# A nanobody against a Terriglobus DUF721 protein

The target was a DUF721 domain-containing protein from Terriglobus, possibly just one domain of it. The site spanned a helical surface, adjoining strands and nearby loops.

Target sequence: MQTMRDLLRSVLGDSLSALPPVERLAAAWPVAAGSSIAVHSLVARLEGTVVTVHVADRAWLQQLRSMTPQLRGELSRIARVPLTDILFEYSHD

Starting nanobody: QVQLVESGGGLVQPGRSLRLSCAASGYTISNANMAWYRQAPGKQRELVASIWKNGTKFYADSVKGRFTISRDNGKNTVYLQMNSLKPEDTAVYYCNVGFKGYWGQGTQVTVSS

The two are predicted to dock like this:
């Protein structure tokens, strides 16, 4: 038996159960970037429409930054998250 | 099927320590980059620490010097040692297999003064 309160909770739960944007971006990153890039990088955070990707190897930064338009488009499409930019960081310094 | 089970969270006072564990099954953790993320109330999930396949470690600036990530390949388990806990560390902590996109269900850490 379902009360009106239970029904409203169920509907809100279904609406709020959508995958979190960072989870979607993290799952999509290897598909968008390919496996050789993905083993050197991780989605770190999302701030507004800008995703930050941590790069574990400084040697990859220049290549990844040059690929940003393609990577942003593919990542946004696969993850279904609106993106205006990808920032790449190397934070060991 | 891959399963990640986080444990070790709790309610602690500021300055105390906790050690989180992430036990993996259905996947060998030495094959991937492993990470800890956290999600504070009302915020998006953010990377806290990672340990890479080659053993290299990364820490977010907010936790550097206080948290230590490690793994035990024999137990197929990743750890996060959290020292000098602050109220801003309050969050649900999630373990992640970055390359495969697998997540655990999370463990709550609450630091309350």
């Amino acid at each position: 038996m379902q009360t009106m309160r239970d029904l409203l909770r169920s509907v809100l739960g279904d609406s709020l159960s959508a995958l979190p944007p960072v989870e979607r971006l993290a799952a999509a990153w290897p598909v968008a970037a390919g496996s050789s890039i993905a083993v050197h990088s991780l989605v770190a955070r999302l701030e507004g429409t800008v995703v930050t990707v941590h790069v574990a190897d400084r040697a990859w930064l220049q290549q990844l930054r040059s690929m940003t338009p393609q990577l942003r488009g593919e990542l946004s499409r696969i993850a279904r998250v609106p993106l205006t930019d990808i920032l790449f960081e190397y934070s060991h310094d | 099927q891959v399963q990640l089970v986080e444990s070790g969270g709790g309610l602690v006072q500021p300055g105390r320590s906790l050690r989180l564990s992430c036990a993996a099954s259905g996947y060998t953790i030495s094959n991937a980059n492993m990470a800890w993320y956290r999600q504070a109330p009302g915020k998006q999930r953010e990377l806290v620490a990672s340990i890479w396949k080659n053993g290299t470690k990364f820490y977010a600036d907010s936790v550097k010097g206080r948290f230590t990530i490690s793994r035990d390949n024999g137990k197929n388990t990743v750890y996060l040692q959290m020292n000098s806990l602050k109220p801003e560390d309050t969050a649900v902590y999630y373990c992640n297999v970055g390359f495969k996109g697998y997540w655990g269900q999370g463990t709550q850490v609450t630091v309350s003064s």

Numbering is sequential along each chain, not an antibody scheme. All structures and binding outcomes here were computed, not measured.

At the start, the nanobody's Y37 and L47 hydrogen-bonded to the backbone of target V43 and A44, and its R45 formed a salt bridge with target E23. Each candidate was built on the baseline, the best design so far, and compared with it. Swaps always name nanobody residues.

## The CDR1 and CDR2 face

The first candidate, F58H, replaced a CDR2 ring lying against target H54 and S91. It was predicted to be neutral. The histidine kept S91 and hydrogen-bonded to it but lost H54, perhaps an even trade.

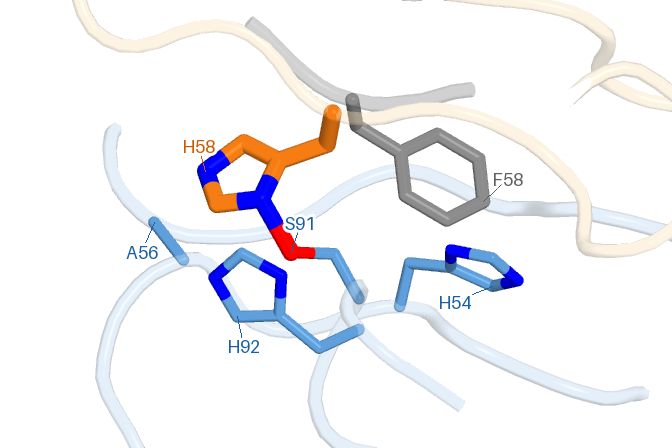
F58H near target H54 and S91, with the old side chain gray, the new one orange and target residues blue. In every panel, a dashed line is a polar contact in that particular model; the text goes by what most predictions agree on, which may be fewer bonds.

A32S changed a CDR1 alanine with no persistent target contact. Predicted binding was unchanged, and the serine found no partner either.

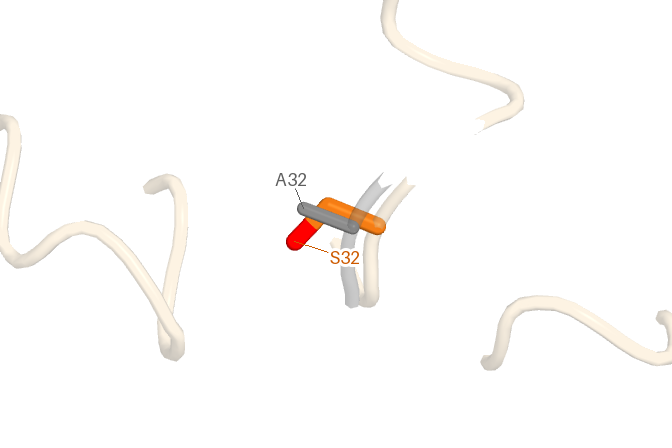
A32S, with no target residue close enough to draw.

S50Y/F58E altered a CDR2 serine that grazed target L42, along with the ring against target H54 and S91. The pair was predicted to destabilize the complex severely, and no reliable pose emerged. Crowding at 50 or a charge replacing the ring at 58 could have been responsible.

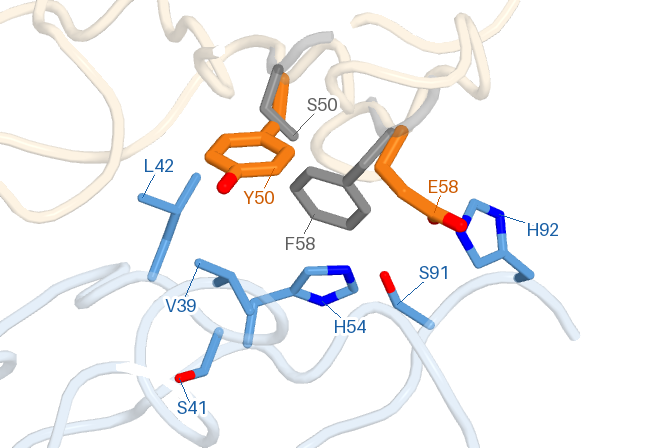
S50Y/F58E laid onto the baseline pose, near target L42, H54 and S91.

W52G removed the CDR2 indole that covered target H40, S41, L42 and A56. This candidate was expected to be a weaker binder. It could not be placed with confidence, plausibly because glycine left that broad patch uncovered.

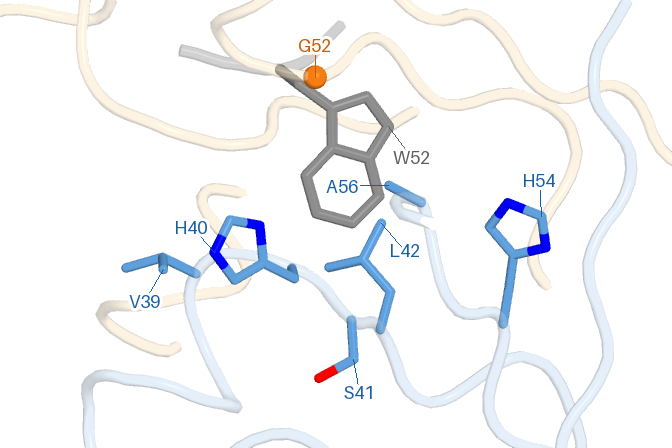
W52G beside target H40, S41, L42 and A56.

## CDR2 and CDR3

K57H/G101S changed a CDR2 lysine brushing target H92 and a CDR3 glycine brushing target A27. The pair was predicted to be beneficial and became the baseline. S101 now packed against A27, while H57 only skimmed target H92 and D93. The closer CDR3 contact was a plausible cause, but neither swap was tested alone.

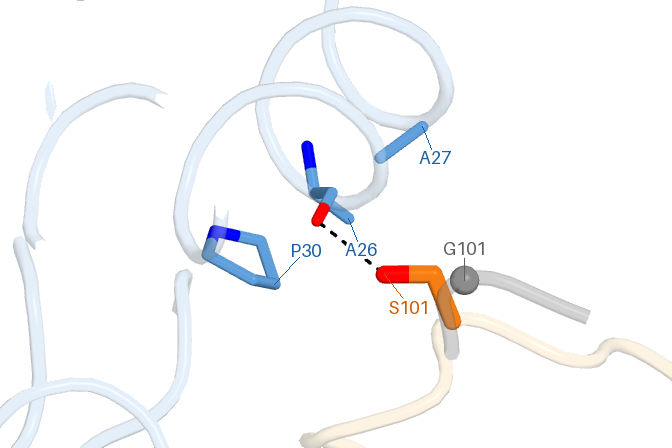
G101S beside target A26, A27 and P30.

W52I put a branched aliphatic side chain in place of the indole over target H40, S41, L42 and A56. It was predicted to be deleterious. Isoleucine retained only A56, suggesting that hydrophobicity could not substitute for the reach of a flat ring.

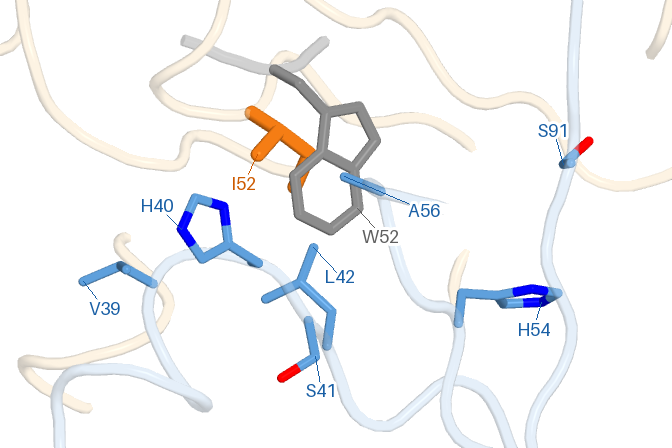
W52I beside target H40, S41, L42 and A56.

W52F/F99Y changed that same indole and a CDR3 phenylalanine resting on target S35, A38 and V39. The candidate was expected to bind about as well as the baseline, which stayed. F52 kept the tryptophan's partners, Y99 lost A38, and the nanobody's N33 gained a hydrogen bond to the A38 backbone. A smaller ring seemed adequate at 52, though the swaps could have offset each other.

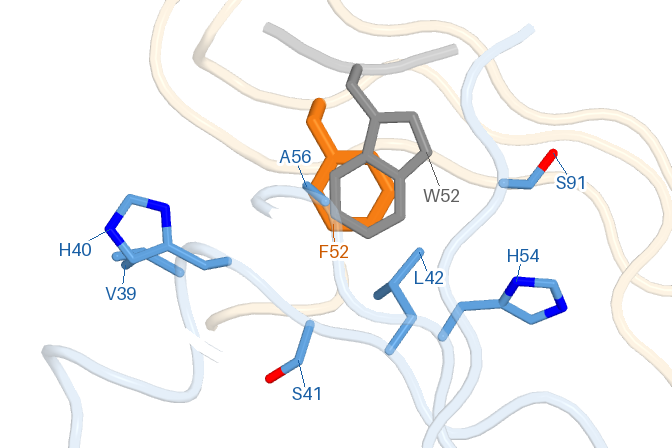
W52F beside target H40, S41, L42 and A56.

N96Y enlarged a CDR3 asparagine that only just reached target L42. It was predicted to stabilize the complex greatly and was carried forward. The tyrosine packed against L42, probably burying a nonpolar side chain that the short, polar amide had covered poorly.

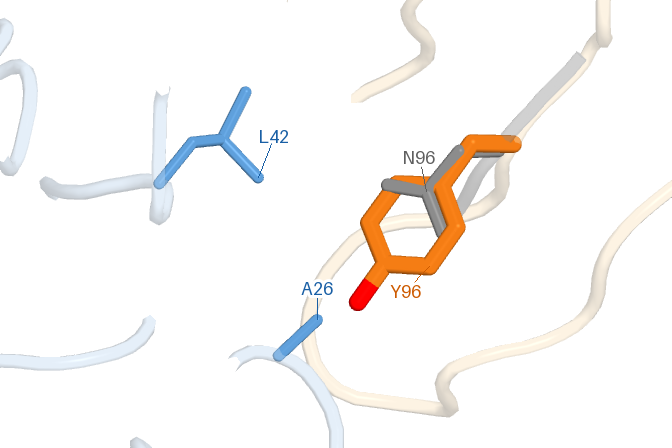
N96Y beside target A26 and L42.

## Around target V39 and L42, and out to D93

A35Y/Y59P changed a CDR1 alanine at the edge of target L42 and a CDR2 tyrosine with no lasting target contact. The result was expected to be a much weaker binder and had no trustworthy pose. Tyrosine may have been too large at 35, or proline may have distorted the backbone at 59.

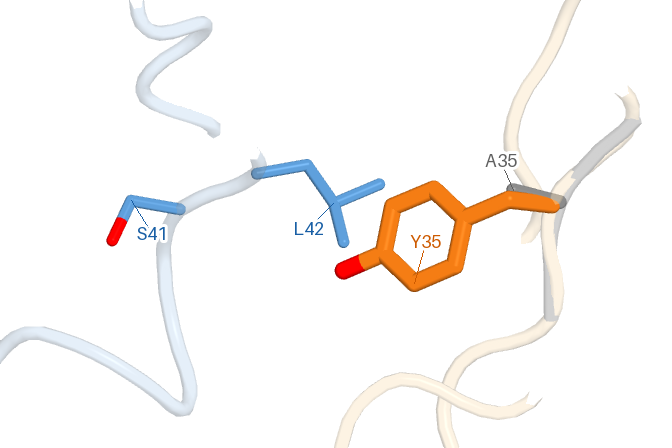
A35Y laid onto the baseline pose, near target S41 and L42.

N33P replaced the CDR1 asparagine that hydrogen-bonded to the backbone of target V39. The swap was predicted to be neutral. Proline made only glancing contact with V39, so that bond appeared dispensable, or its loss was somehow compensated.

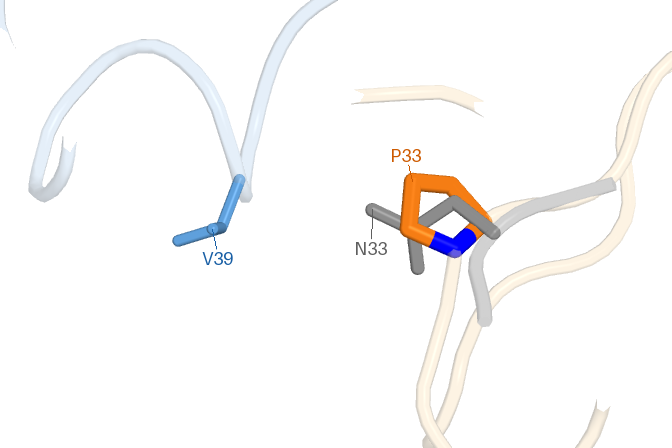
N33P beside target V39.

Y96D exchanged the ring on target L42 for a short carboxylate. This was predicted to be strongly deleterious, and no dependable pose was found. It likely both removed the packing and put a charge, costly to bury, against a leucine.

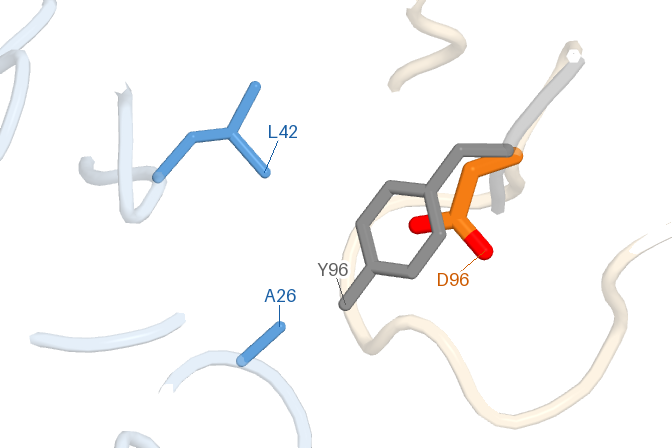
Y96D laid onto the baseline pose, near target A26 and L42.

H57Y changed a histidine that by then lay loosely beside target S91 and D93. The complex was predicted to be about as stable as before. Tyrosine was equally peripheral, and a new salt bridge between the nanobody's K64 and target D93 brought no evident gain.

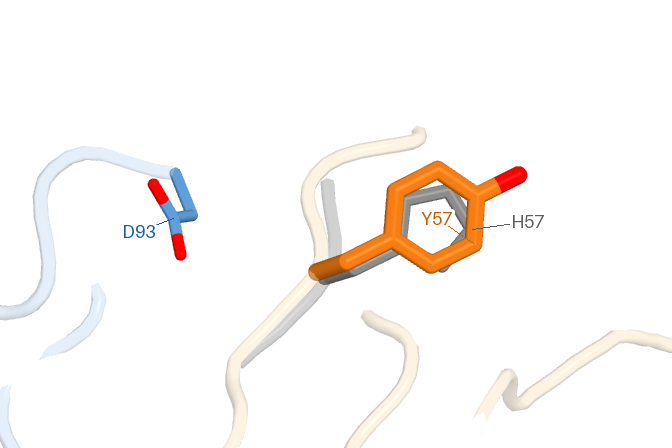
H57Y beside target D93.

A35W, a single swap, returned to the alanine bordering target L42. It was predicted to destabilize the complex heavily, leaving no credible pose. Together with the earlier tyrosine candidate, this suggested that position 35 had no room for a large ring.

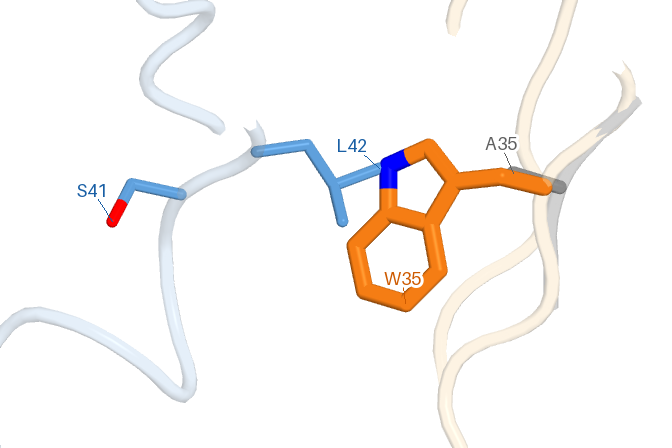
A35W laid onto the baseline pose, near target S41 and L42.

## CDR2 along the target's strands and C-terminal loop

Y59L replaced the tyrosine that lacked a consistent target partner. Its predicted effect was neutral. Leucine merely brushed target S91, as suited a position at the rim.

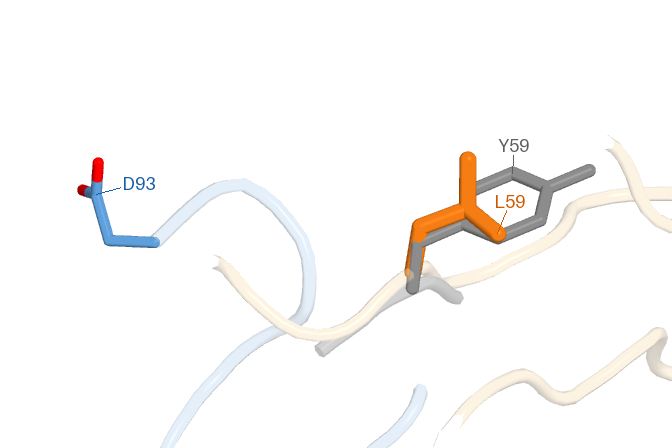
Y59L near target D93.

W52Y put a phenol in place of the indole on target H40, S41, L42 and A56. The candidate was expected to be a stronger binder and became the baseline. Y52 kept those partners, packed against target H54, and hydrogen-bonded to both its backbone and its side chain. The likely advantage was a ring that preserved the packing while presenting a hydroxyl to H54.

The neighbors adjusted too. The nanobody's N33 reached target L42 and the A38 backbone, and its T56 met target A56, while its Q44, L47 and F99 lost target P21, H54 and V39, respectively.

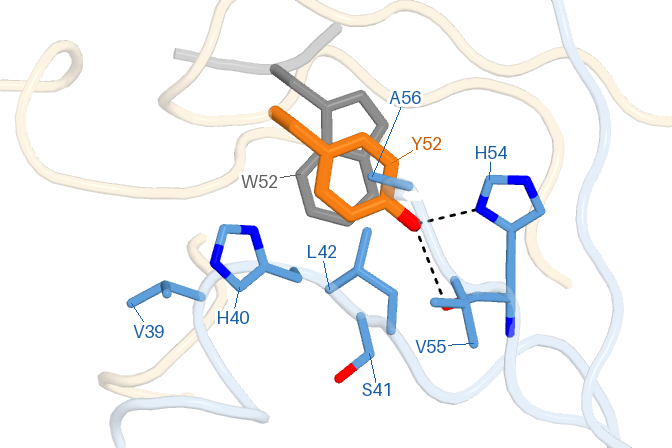
W52Y beside target H40, S41, L42, H54 and A56.

Y59L was tried again on this baseline, where the tyrosine grazed target S91. Predicted binding hardly moved. Leucine skimmed target D93 instead, and the nanobody's N33 gained a hydrogen bond to the backbone of target S41, without apparent benefit.

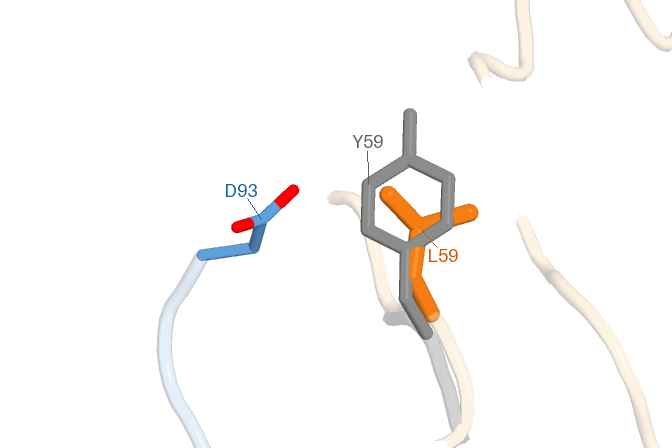
Y59L near target D93, in the Y52 background.

S50R put a long, charged side chain in place of the serine beside target L42. This candidate was expected to be a far weaker binder, and its pose was unresolved. Since the tyrosine candidate had fared similarly, lack of space was the simplest explanation, though burying a charge may have contributed.

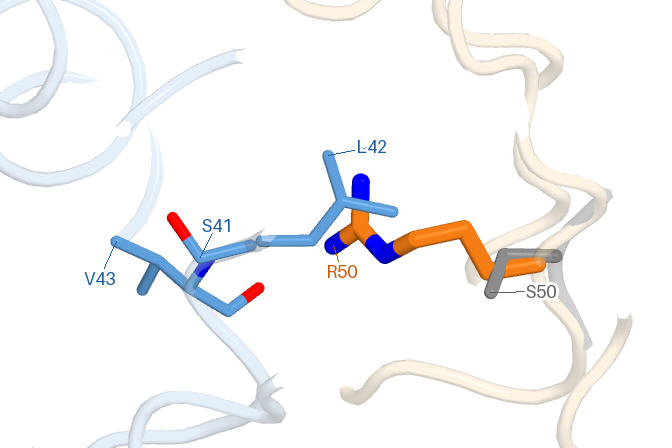
S50R laid onto the baseline pose, near target S41, L42 and V43.

Y52T shortened the residue that spanned target H40, S41, L42, H54 and A56 and hydrogen-bonded to H54. It was predicted to be deleterious. Threonine kept only a faint contact with A56, and the contacts that the nanobody's N33 and T56 had gained with Y52 disappeared. A hydroxyl evidently did little without a ring to carry it to H54.

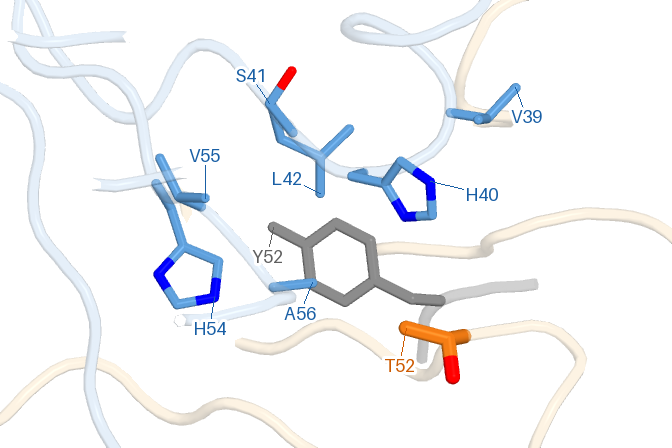
Y52T beside target H40, S41, L42, H54 and A56.

## The assembled interface

The best design carried W52Y/K57H/N96Y/G101S. It was expected to be a much stronger binder than the starting nanobody, and its interface was modeled with confidence.

Final nanobody: QVQLVESGGGLVQPGRSLRLSCAASGYTISNANMAWYRQAPGKQRELVASIYKNGTHFYADSVKGRFTISRDNGKNTVYLQMNSLKPEDTAVYYCYVGFKSYWGQGTQVTVSS

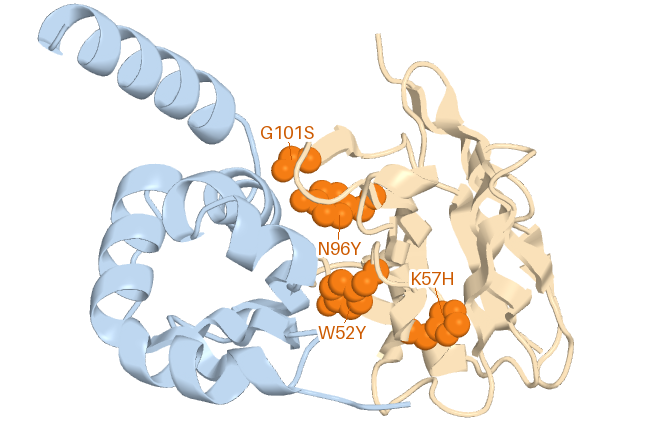
The final complex, with the target pale blue, the nanobody pale orange and the changed side chains as orange spheres.

## What this target wants

The predictions favored tyrosines on either side of target L42. The nanobody's Y96 packed against it and, in the final model, also packed on target A26 and hydrogen-bonded to its backbone. Y52 covered target H40 through L42 and A56 while bonding to H54. Serine at 101, against target A27 and the A26 backbone, was favored together with H57, so their shares remained unknown.

The framework contacts persisted but were never varied: Y37 and L47 on the target's strand backbone, and R45 and W103 on target E23. Aromatic residues at 58 and 99 flanked this core, meeting target H54 and S91 on one side and P30 and S35 on the other.

The predictions favored keeping nanobody positions 35 and 50 small, and avoiding aspartate at 96 and nonaromatic residues at 52. Serine at 32, proline at 33, tyrosine at 57, histidine at 58 and leucine at 59 were tolerated without a predicted gain.